# Substitutions in an antibody Fv directed at Staphylococcus aureus RNase P protein

A tyrosine on a helix of the Staphylococcus aureus ribonuclease P protein component marks the site considered here, which extends across neighboring strands and loops. The binder is an antibody Fv. All structures and effects on binding are computed, and none has been tested experimentally.

Target sequence: MLLEKAYRIKKNADFQRIYKKGHSVANRQFVVYTCNNKEIDHFRLGISVSKKLGNAVLRNKIKRAIRENFKVHKSHILAKDIIVIARQPAKDMTTLQIQNSLEHVLKIAKVFNKKIK

Starting Fv: VH: QVKLQQSGAEFVKAGASVKLSCKTSGYDIEYLEIHWVKQSPGQGLEWIGEIMMKYGMTNYNQKFKGKATLTVDKSSSTAYMHLNSLTSEDSAVYYCTSMLGEFDSWGQGTTVTVSS VL: DIELTQSPLSLPVSLGDQASISCTSSQSLENSDGGTYFHWYLQKPGQSPKLLIYTVSNRASGVPDRFSGSGSGTDFTLKISRVEAADLGIYFCSQSLNRIVTFGGGTKLEIK

Predicted starting complex, target first:
């Protein structure tokens, strides 16, 4: 299940702006950049999974798990630009472990407007 | 774990330039932001600026614009800081650091000594 | 520029005592995104600085739970519940709001 196109960060210039002006937090498995964006009324998600992390099947598994997490929490995520970067330890995780790690780091990043379970 | 290895001590004359290096190794190094910090003798820490390894984007402390230039060499995973027009005020220990949340790493520091 | 003022500049203690270090910012460090970008570092003698606490109250990896950070807005505190010899050194507060980093002047924790 994919997020709508309006929820995606696709342009390289948008990634560069967020990296330059945003703030980052991390846990062992993920780095999260957040940046305010006055032009949006809902979040936009960018995902970065390095080719060095694994093959296309593994990278797509991780990307899909990240997108599913944001889809599940769609109504609880603040209207920000958000980039999720997978770190090397994410390659060995199950989908459930990825979901738990994402929820942890996204809480630290303060992107939720309500407590999630 | 990210490890940061800095170049050796520099002894230079006033008016000269110096280029310091910070070699990165470990996981996920292309997404690192490498920060540079100055520590003068008997003084606190001053942030000089940062560079992102992947895109080479920089952000500088205004005080150090024109003094410091940050670059990266992606092929060697090395960040560089060039200091120009050195004076005795530039004599300090210079650190590179990742400042990456709970997993920040600091290099061992490079001492720069500027003689008149 | 956001200025950080630490107090005290020198903090003599006996081993086993509780220690408390304050840091005051010239402006609020609470970002419009809800984050508070305030941090604590320790520099032990002859060593590089090391992160202790990030985003006010989160301990860095390997930092014992006797270290705790608290605060909001402009006023922040680091507490050490039982000082050990390994805790001696210079403590720096730091802020990273809007991608501009500044440091406090430092607090030297030393034995009485």
């Amino acid at each position: 299940m994919l997020l709508e196109k309006a929820y995606r960060i696709k342009k390289n210039a948008d990634f560069q702006r967020i990296y330059k002006k945003g703030h980052s937090v991390a846990n062992r498995q993920f780095v999260v950049y957040t940046c305010n964006n006055k032009e949006i009324d809902h979040f936009r998600l960018g995902i970065s999974v390095s080719k060095k992390l694994g093959n296309a099947v593994l990278r797509n598994k991780i990307k899909r798990a990240i997108r599913e997490n944001f889809k599940v929490h769609k109504s609880h995520i603040l209207a920000k630009d958000i980039i999720v970067i997978a770190r090397q330890p994410a390659k060995d995780m199950t989908t459930l472990q990825i979901q738990n790690s994402l929820e942890h780091v996204l809480k630290i990043a303060k992107v939720f407007n309500k407590k999630i379970k | 774990q990210v490890k940061l290895q800095q170049s050796g001590a520099e002894f230079v004359k006033a008016g000269a330039s110096v280029k310091l290096s910070c070699k990165t190794s470990g996981y996920d190094i292309e997404y690192l932001e490498i920060h540079w910090v100055k520590q003068s003798p008997g003084q606190g820490l001053e942030w000089i600026g940062e560079i992102m390894m992947k895109y080479g984007m920089t952000n500088y402390n205004q005080k150090f614009k024109g003094k410091a230039t940050l670059t990266v060499d992606k092929s060697s995973s090395t960040a560089y800081m060039h200091l120009n027009s050195l004076t005795s005020e530039d004599s300090a220990v210079y650190y590179c650091t990742s400042m990456l949340g709970e997993f920040d790493s600091w290099g061992q520091g490079t001492t720069v000594t500027v003689s008149s | 520029d956001i200025e950080l003022t630490q107090s005290p500049l020198s903090l003599p203690v006996s081993l086993g005592d509780q220690a408390s270090i304050s840091c005051t910012s010239s402006q609020s460090l609470e970002n419009s995104d809800g984050g508070t970008y305030f941090h604590w570092y320790l520099q032990k003698p002859g060593q590089s600085p090391k992160l202790l606490i990030y985003t006010v109250s989160n301990r860095a990896s390997g930092v014992p739970d006797r270290f705790s950070g608290s605060g909001s807005g402009t006023d922040f505190t680091l507490k050490i519940s039982r000082v050990e010899a390994a805790d001696l050194g210079i403590y720096f507060c730091s802020q990273s709001l809007n991608r501009i980093v500044t440091f406090g002047g430092g607090t030297k924790l030393e034995i009485k």

Numbering is sequential within each chain, and binder residues are labeled VH or VL. Each round is compared with the parent, the best design up to that point.

## Round 1: VH Y27L and VL R99N

VH Y27, in CDR-H1, rests against target Q88. VL R99, in CDR-L3, hydrogen-bonds to the backbone of target Y19, K20 and G22 and lies against K20 and K21. Replacing them with leucine and asparagine is evaluated for its effect on binding, and the prediction is strongly unfavorable.

The variant has no reliable modeled pose. Asparagine may be too short to replace the arginine's bonds, but the two substitutions cannot be separated. Neither is kept.

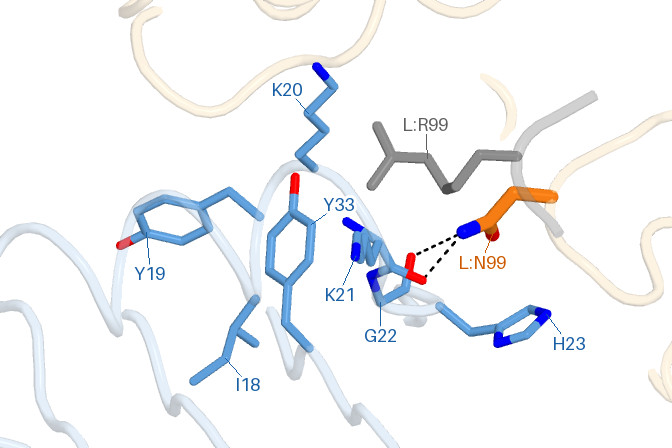
VL R99N beside target I18 to H23 and Y33, with the old side chain gray, the new one orange and target residues blue. Dashes in these pictures mark polar contacts in a single prediction; only those that persist from model to model count as bonds in the text.

## Round 2: VL G35P

VL G35, in CDR-L1, only grazes target K110. The predicted effect of proline on binding is strongly positive.

The ring packs against target A109 and K110. VH M57 also gains contact with target K20 and VL R99 with target H23, although hydrogen bonds to target H23, N36 and S48 disappear. Proline probably adds nonpolar surface while stiffening a flexible loop. This variant becomes the parent.

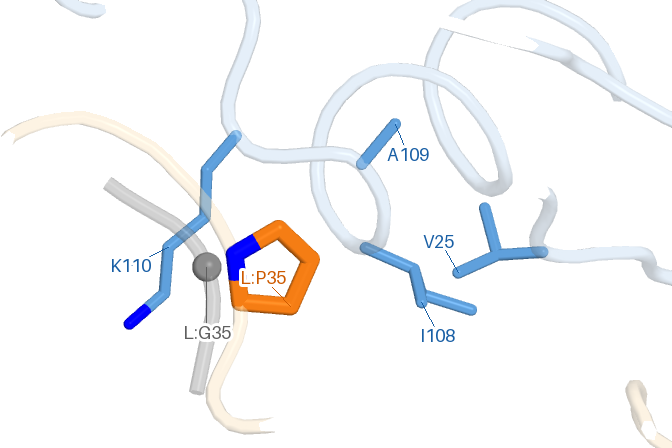
VL G35P with target V25, I108, A109 and K110.

## Round 3: VL R99E

In this parent, VL R99 bonds to the backbone of target K20 and G22 and contacts H23. Following the change to glutamate, the modeled complex shows severely impaired binding.

No dependable pose emerges. The nearby target lysines might seem to invite an acid, but backbone carbonyls at a helix end favor hydrogen-bond donors, and a carboxylate would likely be repelled by them. Arginine stays.

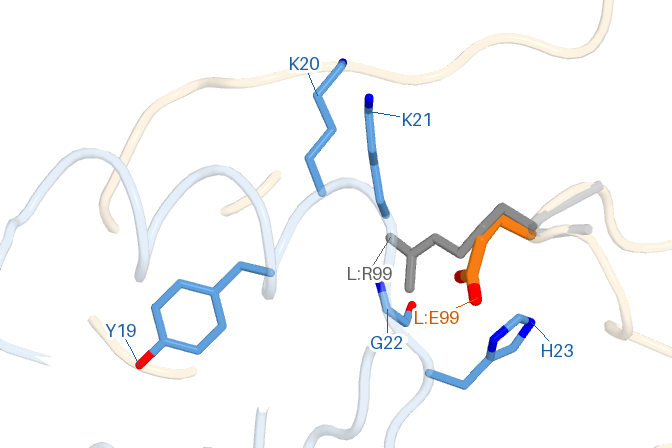
VL R99E laid onto the parent's pose, with target Y19 to H23.

## Round 4: VL P35I

VL P35 sits against target A109 and K110. With isoleucine in its place, predicted binding worsens.

Isoleucine touches the same residues, but nearby bonds rearrange. VL D33 and VL S96 lose backbone hydrogen bonds to target K80 and H23, while VL G34 and VL N98 gain them to target K110 and H23. Proline's advantage may therefore lie in loop shape as well as packing, and it is retained.

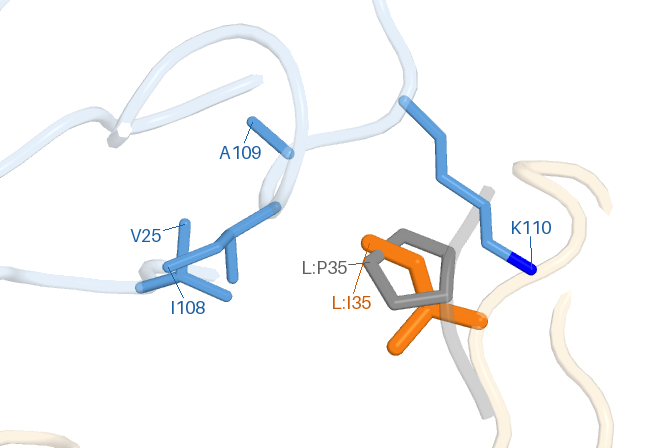
VL P35I with target V25, I108, A109 and K110.

## Round 5: VH F103Y

VH F103, in CDR-H3, contacts target N27, R28 and R87. Against the target, the tyrosine form is predicted to perform on a par with the parent.

The ring still meets target N27 and R28 but no longer R87. The added hydroxyl finds no hydrogen-bond partner on the target and appears to offer nothing. The parent is unchanged.

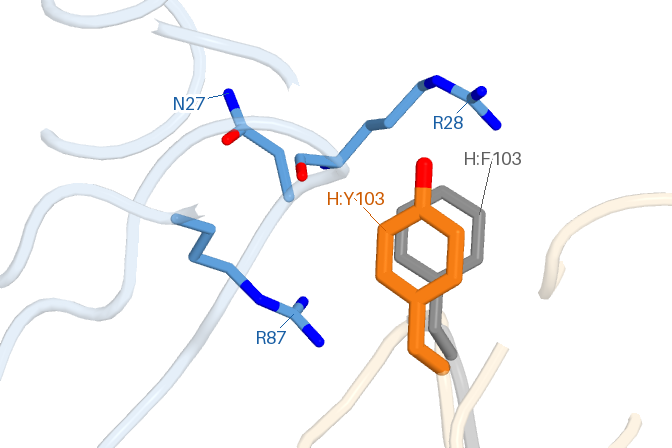
VH F103Y with target N27, R28 and R87.

## Round 6: VH E33R

VH E33, in CDR-H1, both hydrogen-bonds to and packs against target Y33. When this charge reversal is evaluated, the computed call is unfavorable.

Arginine reaches the backbone of target Y19 and G22 but gives up target Y33. VH Y31 gains a backbone bond to that tyrosine, and VL S96 loses one to target H23. In this background, the new bonds apparently do not repay the lost contacts. The substitution is not adopted.

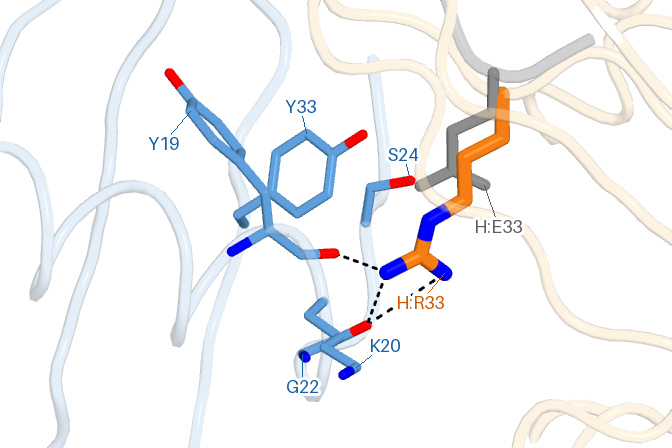
VH E33R with target Y19, K20, G22, S24 and Y33.

## Round 7: VH M52F and VH F103L

VH M52, in CDR-H2, lies against target Y19, while VH F103 meets target N27, R28 and R87. The modeled effect of the paired substitutions on binding is positive.

VH F52 keeps the contact with target Y19. VH L103 retains only target R87, but VH L100 now packs on target A26 and V31. An aromatic partner may suit the tyrosine, and the smaller leucine may let CDR-H3 settle onto the strands. Neither can be credited alone, and both enter the parent.

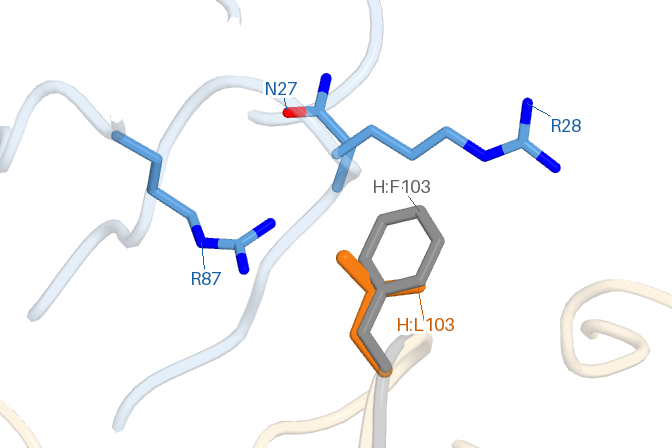
VH F103L with target N27, R28 and R87.

## Round 8: VL R99Y

VL R99 now bonds to the backbone of target Y19, K20 and G22 and touches H23. Following substitution with tyrosine, the complex is predicted to bind far more weakly.

The variant cannot be placed on the target with confidence. A rigid ring with one hydroxyl presumably cannot reproduce the spread of hydrogen bonds offered by a guanidinium group. The parent keeps arginine.

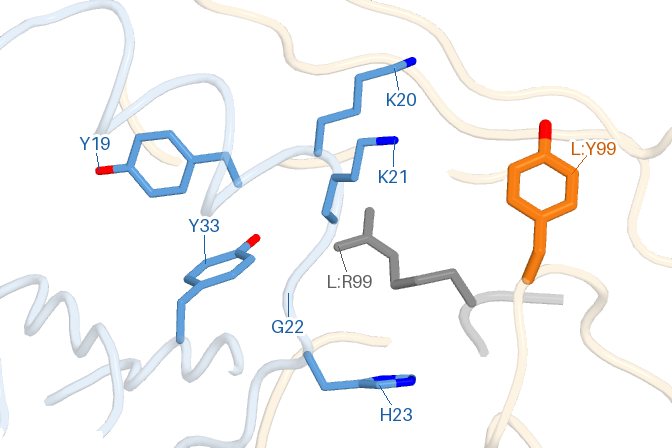
VL R99Y laid onto the parent's pose, with target Y19 to H23 and Y33.

## Round 9: VH F52S

VH F52 packs against target Y19. With serine at this position, computed binding worsens.

Serine makes no persistent target contact. VH M57 also loses target Y19, and VH E30 loses its hydrogen bond to target S50. Since methionine and phenylalanine both reach the tyrosine, the position seems to need nonpolar bulk. Phenylalanine remains.

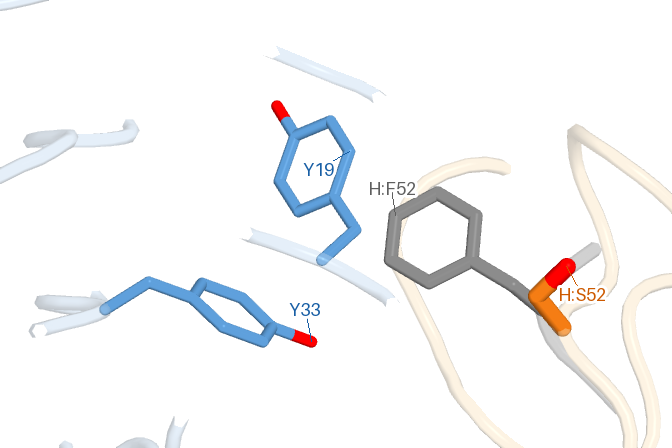
VH F52S with target Y19 and Y33.

## Round 10: VH E33R

VH E33 still bonds to and lies against target Y33, but the parent now carries VH F52 and VH L103. The arginine form is predicted to perform better than this parent.

Arginine again bonds to the backbone of target Y19 and G22, and this time it also packs on target Y33, as does VH F52. VH Y31 and VL L97 gain backbone bonds to target Y33 and H23. The costs are the VH D28 salt bridge to target R87, the VH E30 bond to target S50 and the VL R99 bond to target Y19.

The contrast with round 6 suggests that arginine pays off when packing on target Y33 is preserved, perhaps with help from VH F52, although VH L103 also distinguishes the backgrounds. This variant becomes the parent.

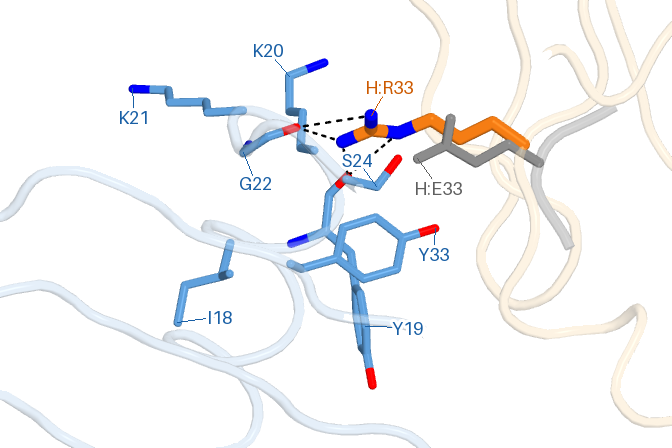
VH E33R with target I18 to G22, S24 and Y33.

## Round 11: VL R99W

VL R99 here bonds to the backbone of target K20, K21 and G22 and contacts H23. For tryptophan, the predicted call on binding is unfavorable.

The indole rests on target K21, and VH N59 picks up a bond to the target K20 backbone, but the arginine's bonds are gone. Packing seems an incomplete substitute for hydrogen-bond donation here. Arginine is retained.

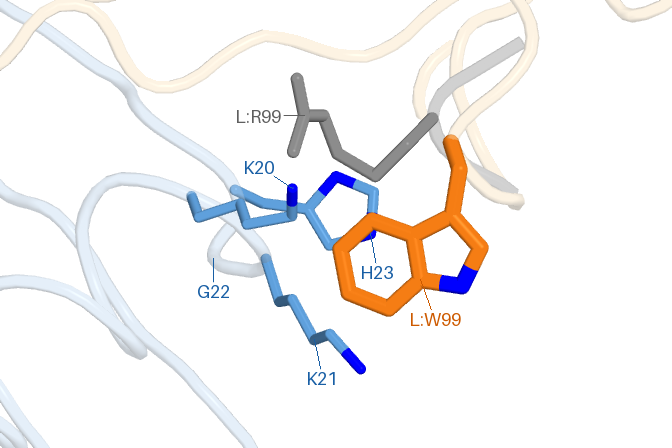
VL R99W with target K20, K21, G22 and H23.

## Round 12: VH Y27V and VL G34Y

VH Y27 contacts target Q88, and VL G34, in CDR-L1, only brushes target K80, A109 and K110. The computed effect of these substitutions on binding is strongly negative.

Valine loses steady contact with the target. The new tyrosine packs on target H23 and N36 and bonds to the N36 backbone, and VL Y37 gains target V25. However, VH R33 and VL R99 both lose their bonds to target G22, and VH R33 leaves target Y33. Added bulk may displace the Fv, or the loss at VH 27 may be responsible. Neither substitution is kept.

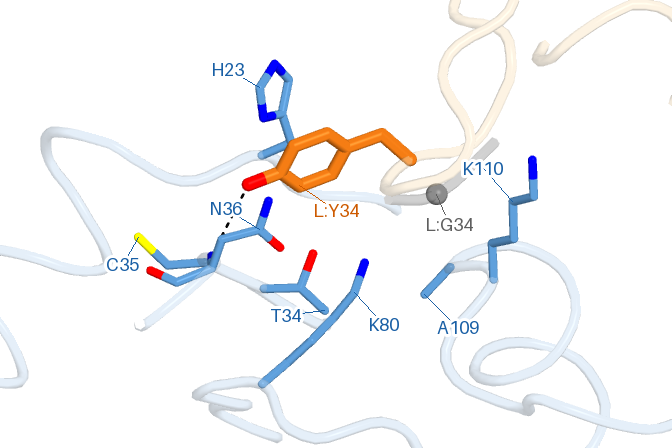
VL G34Y with target H23, T34, C35, N36, K80, A109 and K110.

## Round 13: VH L103N

VH L103 lies against target A26 and R87. Following the change to asparagine, the modeled complex shows impaired binding.

Asparagine makes only glancing contact with target R28 and R87. VH E30 regains its bond to target S50, but VH Y31 and VH F52 lose contacts with target Y33, and VH R33 loses target G22. Leucine and asparagine are similar in size, so nonpolar character probably matters. Leucine stays.

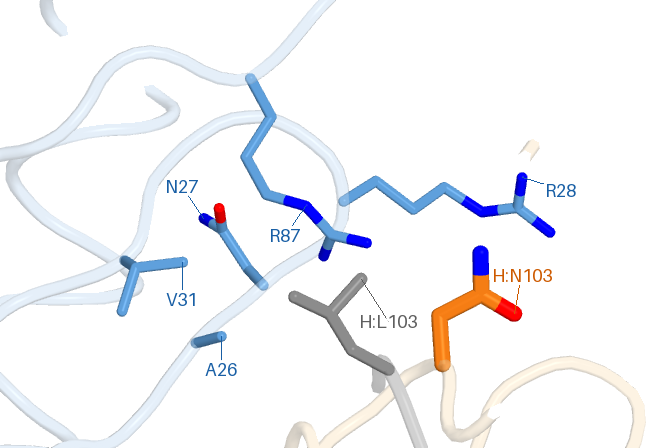
VH L103N with target A26, N27, R28, V31 and R87.

## Round 14: VH Y31D and VL A60F

VH Y31, in CDR-H1, packs on target Y19, S48 and I85 and bonds through its backbone to target Y33. VL A60, in CDR-L2, has no stable target contact. With aspartate and phenylalanine in their places, predicted binding worsens.

Aspartate keeps only target I85, and VL F60 remains out of contact. VH R33 and VH F52 lose their packing on target Y33, and VH R33 its bond to target G22. Removal of the VH Y31 ring is the likelier cause, though it is not isolated. Neither substitution is carried forward.

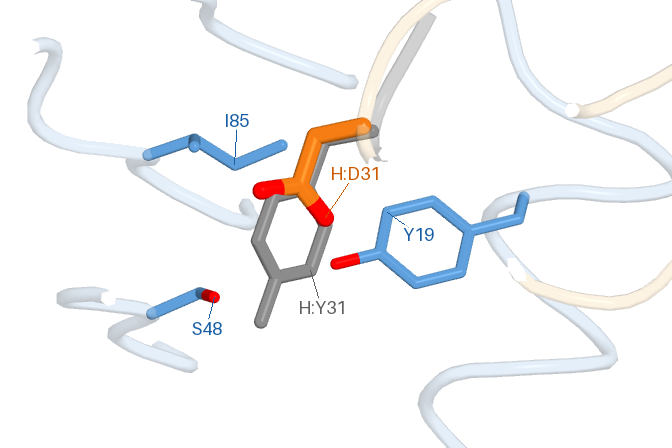
VH Y31D with target Y19, S48 and I85.

## The resulting design

The best design is that of round 10, carrying VL G35P, VH M52F, VH F103L and VH E33R. It is predicted to bind far better than the starting Fv, with a confidently modeled interface.

Final Fv: VH: QVKLQQSGAEFVKAGASVKLSCKTSGYDIEYLRIHWVKQSPGQGLEWIGEIFMKYGMTNYNQKFKGKATLTVDKSSSTAYMHLNSLTSEDSAVYYCTSMLGELDSWGQGTTVTVSS VL: DIELTQSPLSLPVSLGDQASISCTSSQSLENSDGPTYFHWYLQKPGQSPKLLIYTVSNRASGVPDRFSGSGSGTDFTLKISRVEAADLGIYFCSQSLNRIVTFGGGTKLEIK

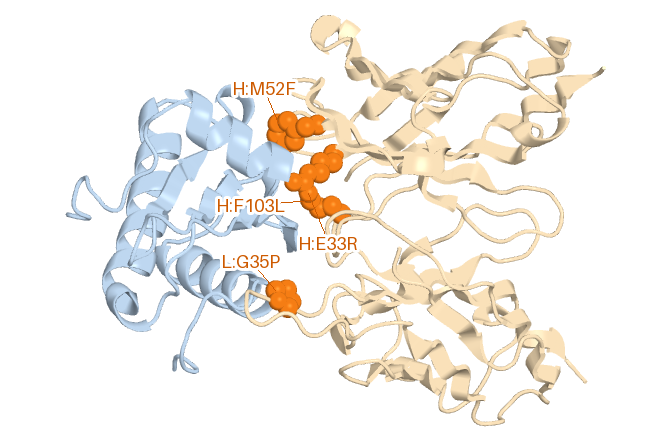
The final complex, with the target pale blue, the binder pale orange and side chains that differ from the start shown as orange spheres.

## What the predictions favor at this site

The predictions favor long, positively charged hydrogen-bond donors facing the target backbone from Y19 to G22. Arginine at VL 99 outperforms every replacement tried, whereas arginine at VH 33 helps only in the background containing VH F52 and VH L103.

Target Y19 is best matched by bulky nonpolar or aromatic side chains, supplied by VH Y31, F52, Y55 and M57, with VH F52 and R33 also covering target Y33. In CDR-H3, VH L100 covers target S24 to A26 and V31, and VH 103 favors a hydrophobic residue beside target R87. Proline is preferred at VL 35, against target A109 and K110.

The models argue against acidic or aromatic residues at VL 99 and small polar ones at VH 52 or 103. Shrinking VH Y27 or Y31 and enlarging VL G34 also warrant caution, although that evidence comes only from paired substitutions. New contacts at the edge of the site seem a poor trade when they cost those with target G22 and Y33.